Target, a PRC-barrel domain-containing protein from Actinomycetes (possibly one domain of it): MSILVQDLNQWKSAPVLDVSDAKIGTLASVYVDAATDEWLFAAVETGVVGFKKAVLVPLDGAAVGRHDIRVAFSKETVKAAPSFGTDEELGPDDEPRIYVHYGMEYSPADTPSGRRLARR
Starting design, a minibinder of 78 residues: NYYNSFFSHQELQRLIDMFEAIIIAKYLPHLSEEEGDEFADRFDDELDKRPVESPEELYRFMLPFALRFLARVRRRRQ

Predicted starting complex, target first:
Amino acid sequence: MSILVQDLNQWKSAPVLDVSDAKIGTLASVYVDAATDEWLFAAVETGVVGFKKAVLVPLDGAAVGRHDIRVAFSKETVKAAPSFGTDEELGPDDEPRIYVHYGMEYSPADTPSGRRLARR
Amino acid sequence: NYYNSFFSHQELQRLIDMFEAIIIAKYLPHLSEEEGDEFADRFDDELDKRPVESPEELYRFMLPFALRFLARVRRRRQ
Repeated sequence: MSILVQDLNQWKSAPVLDVSDAKIGTLASVYVDAATDEWLFAAVETGVVGFKKAVLVPLDGAAVGRHDIRVAFSKETVKAAPSFGTDEELGPDDEPRIYVHYGMEYSPADTPSGRRLARR
Repeated sequence: NYYNSFFSHQELQRLIDMFEAIIIAKYLPHLSEEEGDEFADRFDDELDKRPVESPEELYRFMLPFALRFLARVRRRRQ
């Protein structure tokens, strides 16, 4: 996963596929652990012009292909996750909601902001 | 297996967004967010079956698809 950090501009808008190769949307950005810089979530843009939104999907178990990323979750699961406007940054209350949606244990990071996630 | 050898994925997405803006403004101005999500999902499925080779071809594919989608929505609302 760290190889993509150096080429994120080249990967912008790459297809993001679900566990069964169905397209969820396109890659908008990544969210990392604010303390360790470990890649945790892809921010995936979905919908049509006028209704575009972003959802986060865990990168745990993801496979990076030649021109796409396949995540280990179904499109149905990802589409049901909390969504955000494409111009919005993830808010502090959004982090625990996303973790709960994916069955992940959340605690605020030991950082000045208390934030676990940072956008790259 | 979503890959189009005639466009970068950034070019393809830019063209799709541009043509969606044109088509929605003219034909689909009253879609709900849910109907917009459905449009995007169904379009992705169709594009995967039939890669296109030029911007002109993409629009000629998208417009009839959008009109068929609109007819589906209208039938559902009756």

The modelled site on the target combined a positively charged rim with small patches of nonpolar surface. Its lysines were Lys12, Lys23, Lys52, Lys53, Lys75 and Lys79, and its nonpolar surface included Ala14, Pro15, Val48, Val49 and Phe51. The starting binder met it mainly with helices 1 and 2. Four binder acids paired with target lysines: Asp17 with Lys52, Glu33 and Asp37 with Lys53, and Asp44 with Lys23. A fifth, Asp41, reached both Lys75 and Lys79. Between these salt bridges, binder Ile24, Phe39 and Glu20 lay against target Val48, while the side chain of Glu20 also hydrogen-bonded to the backbone of target Val49. At one edge, binder His9 and Gln10 hydrogen-bonded to target backbone, and Tyr2 and Tyr3 made contacts from the N-terminal loop. Every structure and every outcome reported here was computed, not measured in an experiment.

The first candidate carried two substitutions, alanine 21 to valine in helix 1 and alanine 40 to isoleucine in helix 2. With this pair, the predicted hold of the binder on the target loosened markedly, and the starting design remained the running best. Ala21 had lain close to target Val49 with little contact, and Ala40 had rested on target Gly47. The model gave no dependable placement for the variant, so its new contacts are unknown. Both replacements were bulkier, and crowding at one or both positions may have contributed.

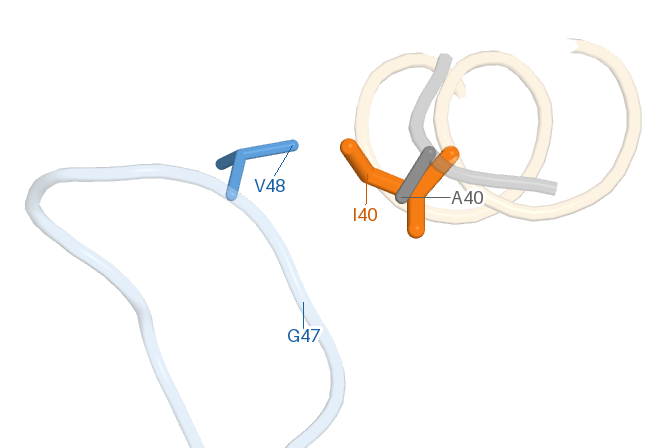
Alanine 40 to isoleucine, with the old side chain in gray, the new one in orange and target residues Gly47 and Val48 in blue. These views use one predicted model apiece and draw its polar contacts as dashes; the description keeps to bonds found in a majority of the models.

The next candidate combined histidine 9 to phenylalanine with glutamate 20 to leucine, both in helix 1. With these substitutions, the overall complex was predicted to be about as tightly bound, and the running best was retained. His9 had hydrogen-bonded to the backbone of target Gln10 and Lys12 and touched Ser13 and Ala14; Phe9 instead met Pro15, Lys23 and Thr26. Leu20 kept the contact with target Val48 but lost the hydrogen bond to Val49. The binder also shifted, and Gln13 gained a hydrogen bond to target Lys23 as Gln10 lost its backbone bonds. New nonpolar contacts may have offset the lost polar ones.

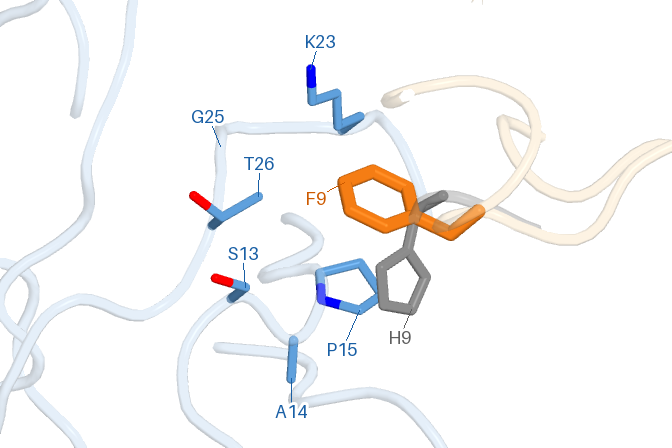
Histidine 9 to phenylalanine, with the old binder laid onto the new pose and target residues Ser13, Ala14, Pro15, Lys23, Gly25 and Thr26 drawn.

A single substitution followed in helix 3, methionine 62 to tyrosine. Introduced into this binder, it was predicted to be a setback for binding, so the running best did not change. Met62 had no steady contact with the target, and the variant's placement was too uncertain to show whether Tyr62 made one. The contacts therefore do not explain the result.

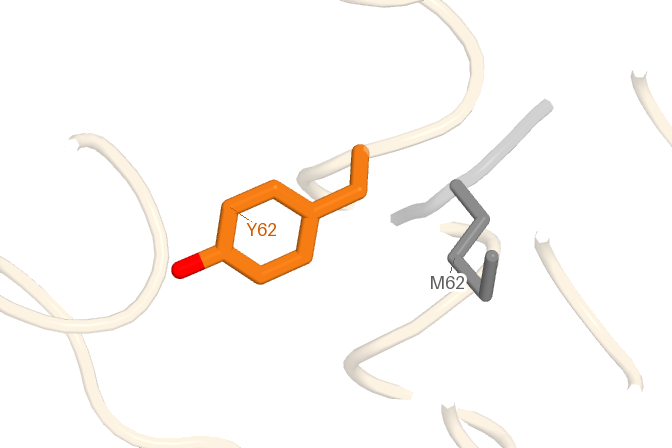
Methionine 62 to tyrosine in helix 3, with no target residue close enough to be drawn.

Two helix 2 positions changed together in the next candidate, alanine 40 to leucine and aspartate 44 to tyrosine. As a result of the pair, predicted affinity decreased, and the running best stood. Ala40 had touched target Gly47, while Asp44 had formed a salt bridge with target Lys23. No reliable pose was available for the new side chains. Tyrosine carries no negative charge to pair with Lys23, which may have contributed, although the larger residue at 40 cannot be separated from it.

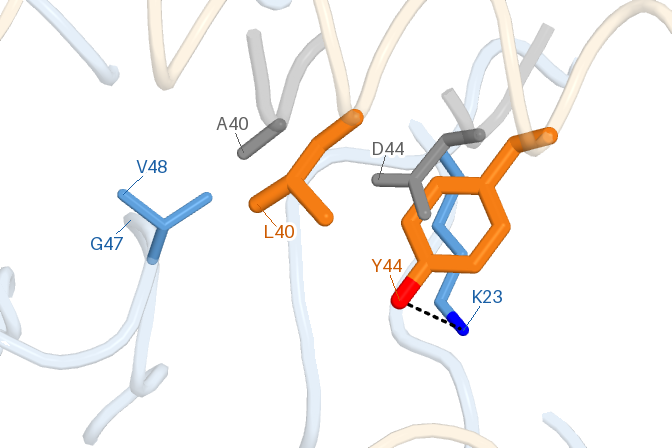
Alanine 40 to leucine and aspartate 44 to tyrosine, with target residues Lys23, Gly47 and Val48 drawn.

Tyrosine 2 to glutamate, in the N-terminal loop, was then paired with aspartate 41 to tryptophan in helix 2. With both in place, the binder's hold on the target was predicted to loosen, and the running best was kept. Tyr2 had lain against target Pro15 and Lys23, and Asp41 had bridged Lys75 and Lys79. The new arrangement was not modelled with confidence. Tryptophan could not replace the charge that had faced two lysines, a plausible part of the loss, but the pair does not show which substitution mattered more.

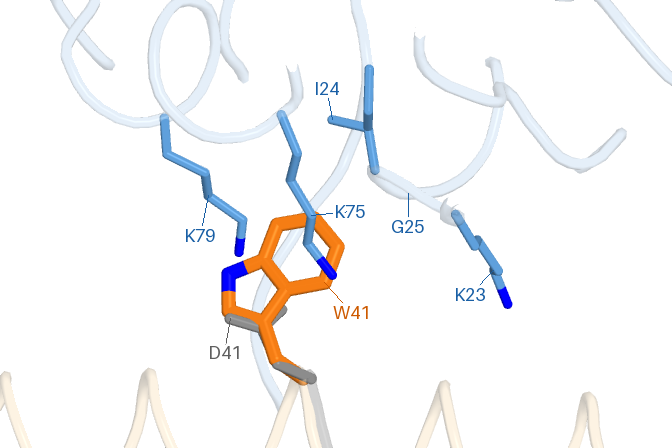
Aspartate 41 to tryptophan, laid onto the earlier design's pose, with target residues Lys23, Ile24, Gly25, Lys75 and Lys79 drawn.

Methionine next replaced two helix 1 residues, in the substitutions histidine 9 to methionine and aspartate 17 to methionine. With these changes, the overall complex was predicted to be much more loosely bound, and the running best was unchanged. His9 had supplied hydrogen bonds to the backbone of target Gln10 and Lys12; Asp17 had touched Val49 and formed a salt bridge with Lys52. The model offered no trustworthy contacts for either methionine. The uncharged side chain at 17 could not maintain the salt bridge, which may explain some of the decline.

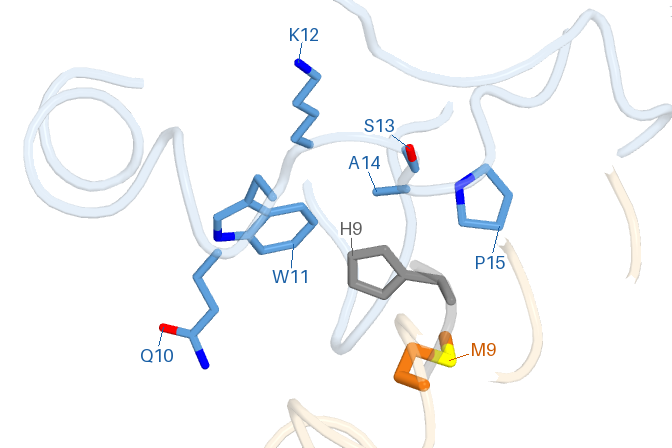
Histidine 9 to methionine, laid onto the earlier design's pose, with target residues Gln10, Trp11, Lys12, Ser13, Ala14 and Pro15 drawn.

The following candidate joined aspartate 17 to lysine in helix 1 with aspartate 41 to leucine in helix 2. Introduced into this binder, the pair was predicted to be a severe setback for binding, and the running best stayed in place. Asp17 had paired with target Lys52, and Asp41 with Lys75 and Lys79. Although the variant's pose was unresolved, both substitutions removed a negative charge opposite lysines, and Lys17 put a positive charge in its place. Lost attraction, with possible repulsion at 17, is a reasonable inference.

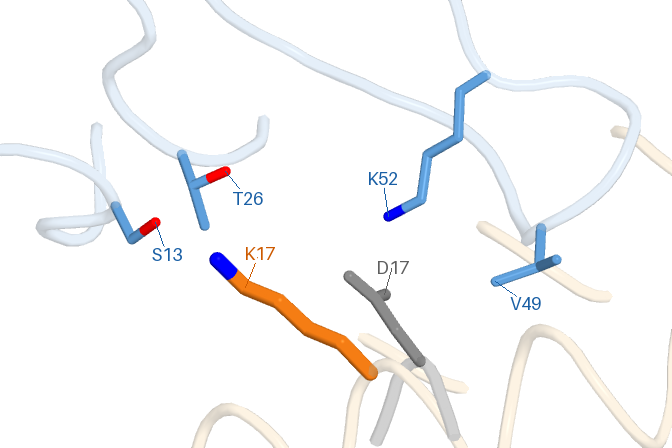
Aspartate 17 to lysine, laid onto the earlier design's pose, with target residues Ser13, Thr26, Val49 and Lys52 drawn.

Glutamine 13 to methionine, in helix 1, was tested alone. As a result of this substitution, predicted affinity decreased sharply, and the running best was not replaced. Gln13 had rested against target Thr26, and no dependable contact could be assigned to Met13. Methionine is similar in length but lacks the polar amide, so the lost polarity may have mattered.

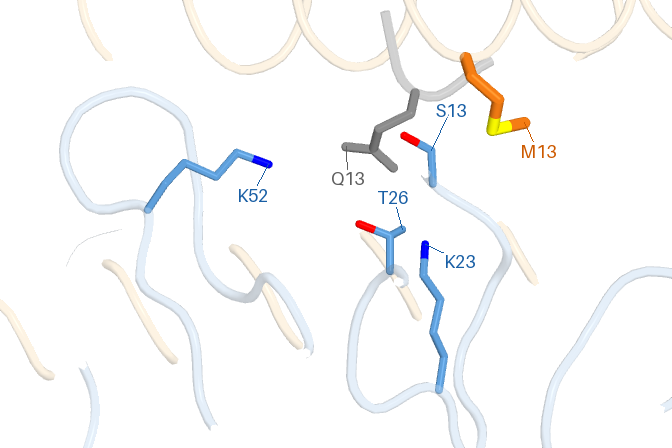
Glutamine 13 to methionine, laid onto the earlier design's pose, with target residues Ser13, Lys23, Thr26 and Lys52 drawn.

Two substitutions in helix 2 came next, phenylalanine 39 to methionine and aspartate 41 to asparagine. With them, the predicted hold of the binder on the target loosened greatly, and the running best remained. Phe39 had covered target Val48, and Asp41 had bridged Lys75 and Lys79. The new pose was unclear. Asparagine resembles aspartate in size but is neutral, so the lost charge may have contributed alongside the lost aromatic ring.

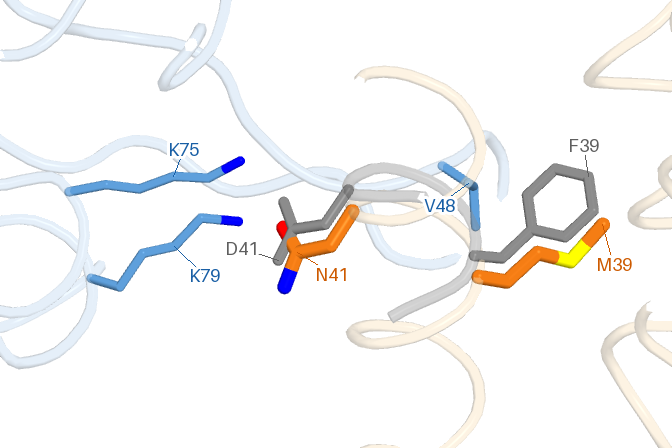
Phenylalanine 39 to methionine and aspartate 41 to asparagine, laid onto the earlier design's pose, with target residues Val48, Lys75 and Lys79 drawn.

Histidine 9 to tyrosine in helix 1 was combined with glutamate 33 to proline in helix 2. With this pair, the overall complex was predicted to be far more loosely bound, leaving the running best as it was. His9 had bonded to target backbone, and Glu33 had touched Phe51 and formed a salt bridge with Lys53. No new contact was modelled reliably. Proline lacks the negative charge and fits poorly within helices, so the change at 33 is one plausible source of the loss.

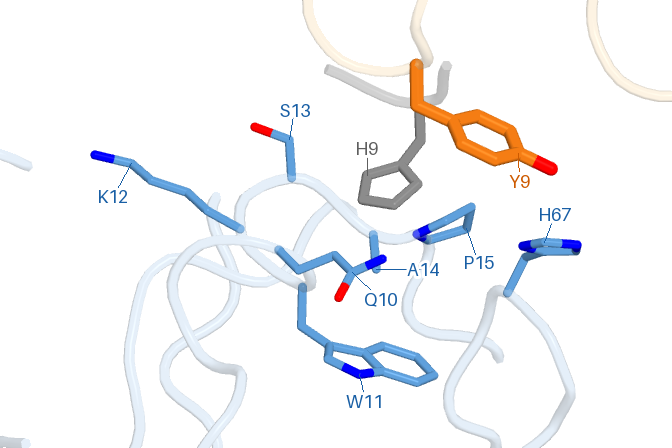
Histidine 9 to tyrosine, laid onto the earlier design's pose, with target residues Gln10, Trp11, Lys12, Ser13, Ala14, Pro15 and His67 drawn.

Serine 32 to threonine changed one residue in the loop between helices 1 and 2. Introduced into this binder, it was predicted to be a large improvement for binding, and the threonine variant became the running best. Both side chains only grazed target Phe51. Elsewhere, His9 and Gln10 lost hydrogen bonds to the backbone of target Lys12, and Gln13 lost its contact with Thr26. The listed contacts thus offer no explanation for the gain.

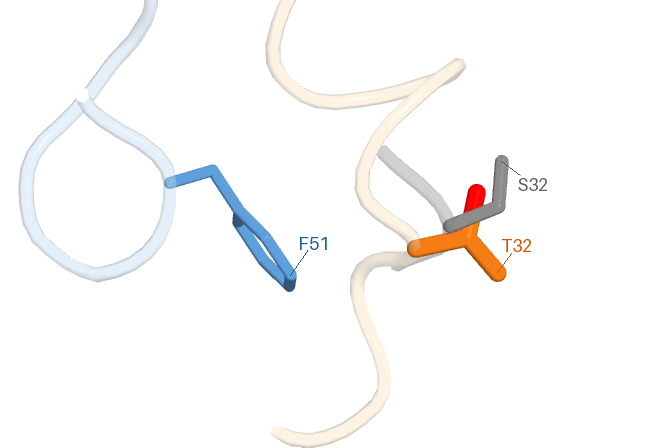
Serine 32 to threonine in the loop between helices 1 and 2, with target residue Phe51 drawn.

Built on that threonine variant, the next candidate carried glutamate 20 to glycine in helix 1. As a result of this substitution, predicted affinity fell sharply, and the running best was kept. Glu20 had touched target Val48 and hydrogen-bonded to the backbone of Val49; Gly20 made no steady contact. Gln13, Leu31 and Ala40 gained contacts, while His9, Gln10 and Glu33 lost some. Glycine has no side chain with which to replace either interaction, the likeliest reason for the decline.

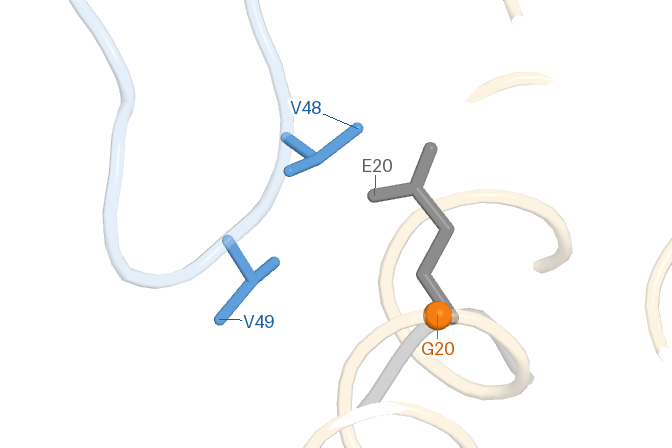
Glutamate 20 to glycine, with target residues Val48 and Val49 drawn.

Two loop positions then changed together, asparagine 1 to serine and glutamate 53 to arginine. With this pair, the predicted hold of the binder on the target tightened, and both substitutions were carried forward in a new running best. Neither position had a steady target contact before or after. The contacts do not account for the gain, nor can it be assigned to either residue.

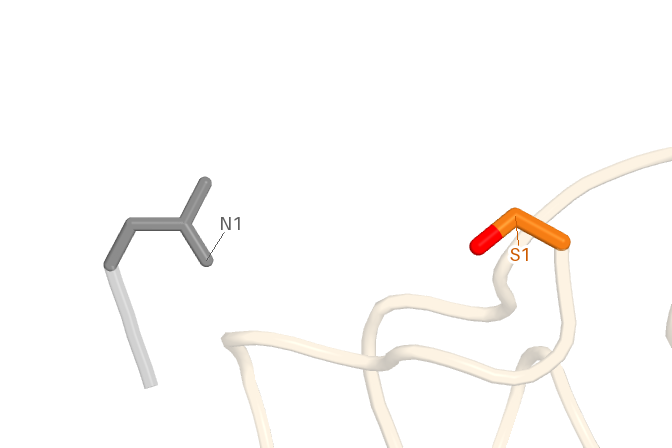
Asparagine 1 to serine, with the old binder laid onto the new pose and no target residue close enough to be drawn.

Serine 5 to proline in the N-terminal loop was joined with leucine 12 to tryptophan in helix 1. With these substitutions, the overall complex was predicted to be more tightly bound, and the pair entered the running best. Neither residue touched the target steadily in either version. Ala21 gained contact with target Val49, while His9 lost contact with Pro15 and a hydrogen bond to the backbone of His67. These mixed changes do not clearly explain the improvement.

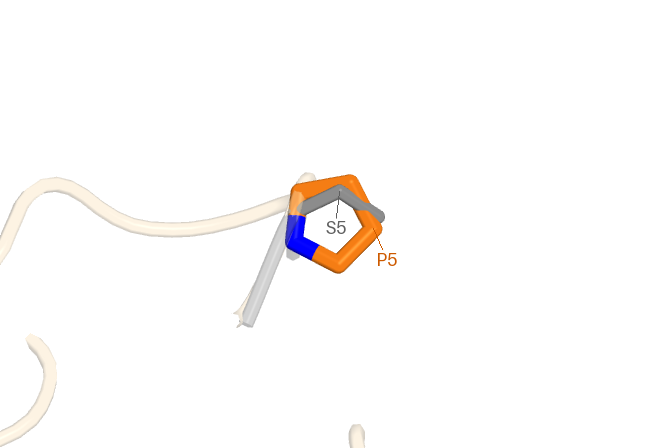
Serine 5 to proline in the N-terminal loop, with no target residue close enough to be drawn.

Two aromatic residues were exchanged for others, tyrosine 3 to phenylalanine in the N-terminal loop and phenylalanine 39 to tryptophan in helix 2. Introduced into this binder, the pair was predicted to be a nearly neutral change for binding, and the running best was retained. Phe3 still met target His67, and Trp39 still met Val48. Asp17 lost its contact with Val49, however, and Glu20 its hydrogen bond there. Preserved aromatic character may have helped limit the effect.

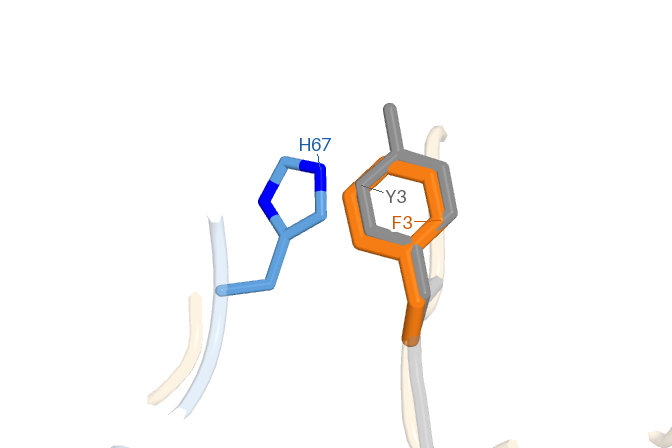
Tyrosine 3 to phenylalanine, with target residue His67 drawn.

Phenylalanine 39 to leucine tested the same helix 2 position alone. As a result, predicted affinity decreased, and the running best stood. Leu39 still touched target Val48; Glu20 and Leu31 gained contacts with Val49 and Phe51, while Ala21 lost Val49. Leucine is smaller and not aromatic, so it may have covered Val48 less well.

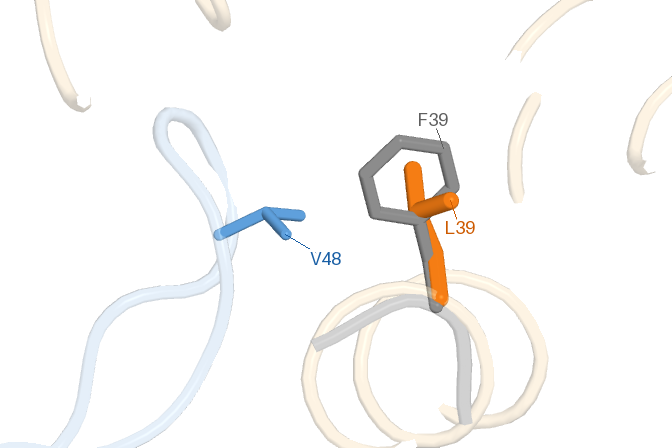
Phenylalanine 39 to leucine, with target residue Val48 drawn.

Glutamate 20 to alanine, in helix 1, was also tested alone. With this substitution, the binder's hold on the target was predicted to loosen greatly, and the running best was unchanged. Glu20 had contacted target Val48 and hydrogen-bonded to the backbone of Val49, whereas Ala20 made no steady contact. Leu31 and Phe43 gained nonpolar contacts, but Gln10 lost Lys12 and Ile24 lost Val48. Alanine's short, nonpolar side chain could not supply the missing hydrogen bond, a likely contributor.

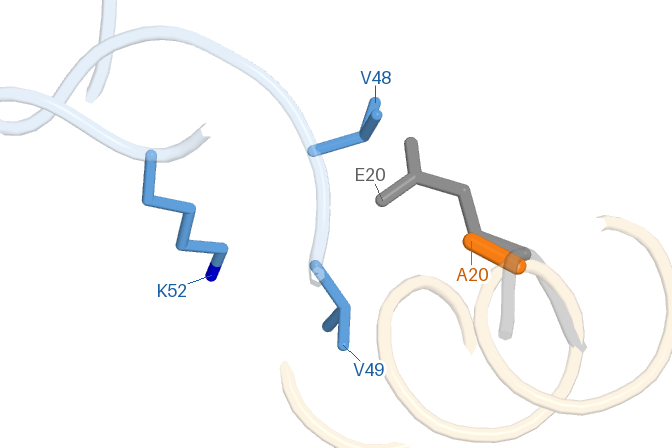
Glutamate 20 to alanine, with target residues Val48, Val49 and Lys52 drawn.

The overall best was therefore the design carrying serine 1, proline 5, tryptophan 12, threonine 32 and arginine 53, predicted to bind far better than the starting design.

Final design: SYYNPFFSHQEWQRLIDMFEAIIIAKYLPHLTEEEGDEFADRFDDELDKRPVRSPEELYRFMLPFALRFLARVRRRRQ

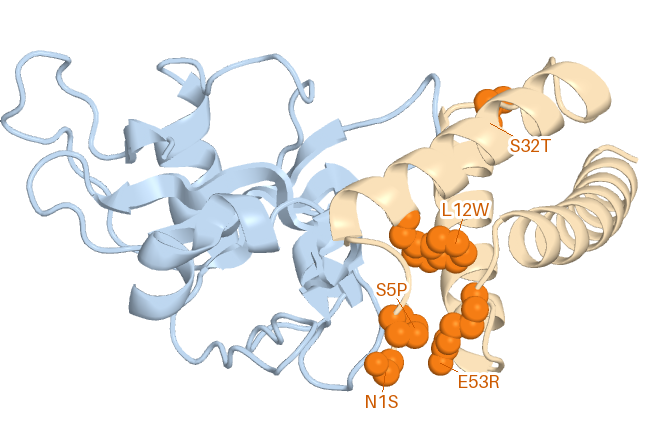
The whole final complex, with the target in pale blue, the binder in pale orange and the side chains that differ from the start shown as orange spheres.

For this target, the predictions favored a binder that sets acids against lysines and fills the gaps with well-sized nonpolar contacts. Asp17, Glu33, Asp37, Asp41 and Asp44 of the binder supplied the charge. Every candidate that replaced one of the four tested acids, all but Asp37, was predicted to do worse, though always with a second substitution present. Keeping these acids is thus the favored choice, not an isolated proof for each. Asp17 also lay near target Glu45, an unfavorable pairing of like charges.

Binder position 20 needed a side chain with reach: glycine and alanine each failed alone in the predictions, while leucine was tolerated alongside phenylalanine 9 in a shifted pose. Position 39, against target Val48, favored a large aromatic residue; leucine alone was predicted to be worse, and tryptophan was tolerated in a pair. Small Ala40 beside target Gly47 is prudent to keep, since both larger replacements appeared in weaker pairs. At position 9, histidine remained the safest choice, although phenylalanine was tolerated in one pair. Gln13 was better left polar, but its contact with Thr26 cannot be the whole reason, because the improved threonine 32 variant lacked it.

The predicted gains came from residues with little or no direct target contact, and their cause remains unresolved. The predictions therefore favor preserving the charged and aromatic contacts while testing changes outside them, without assuming that such positions are harmless: tyrosine 62 was predicted to weaken binding.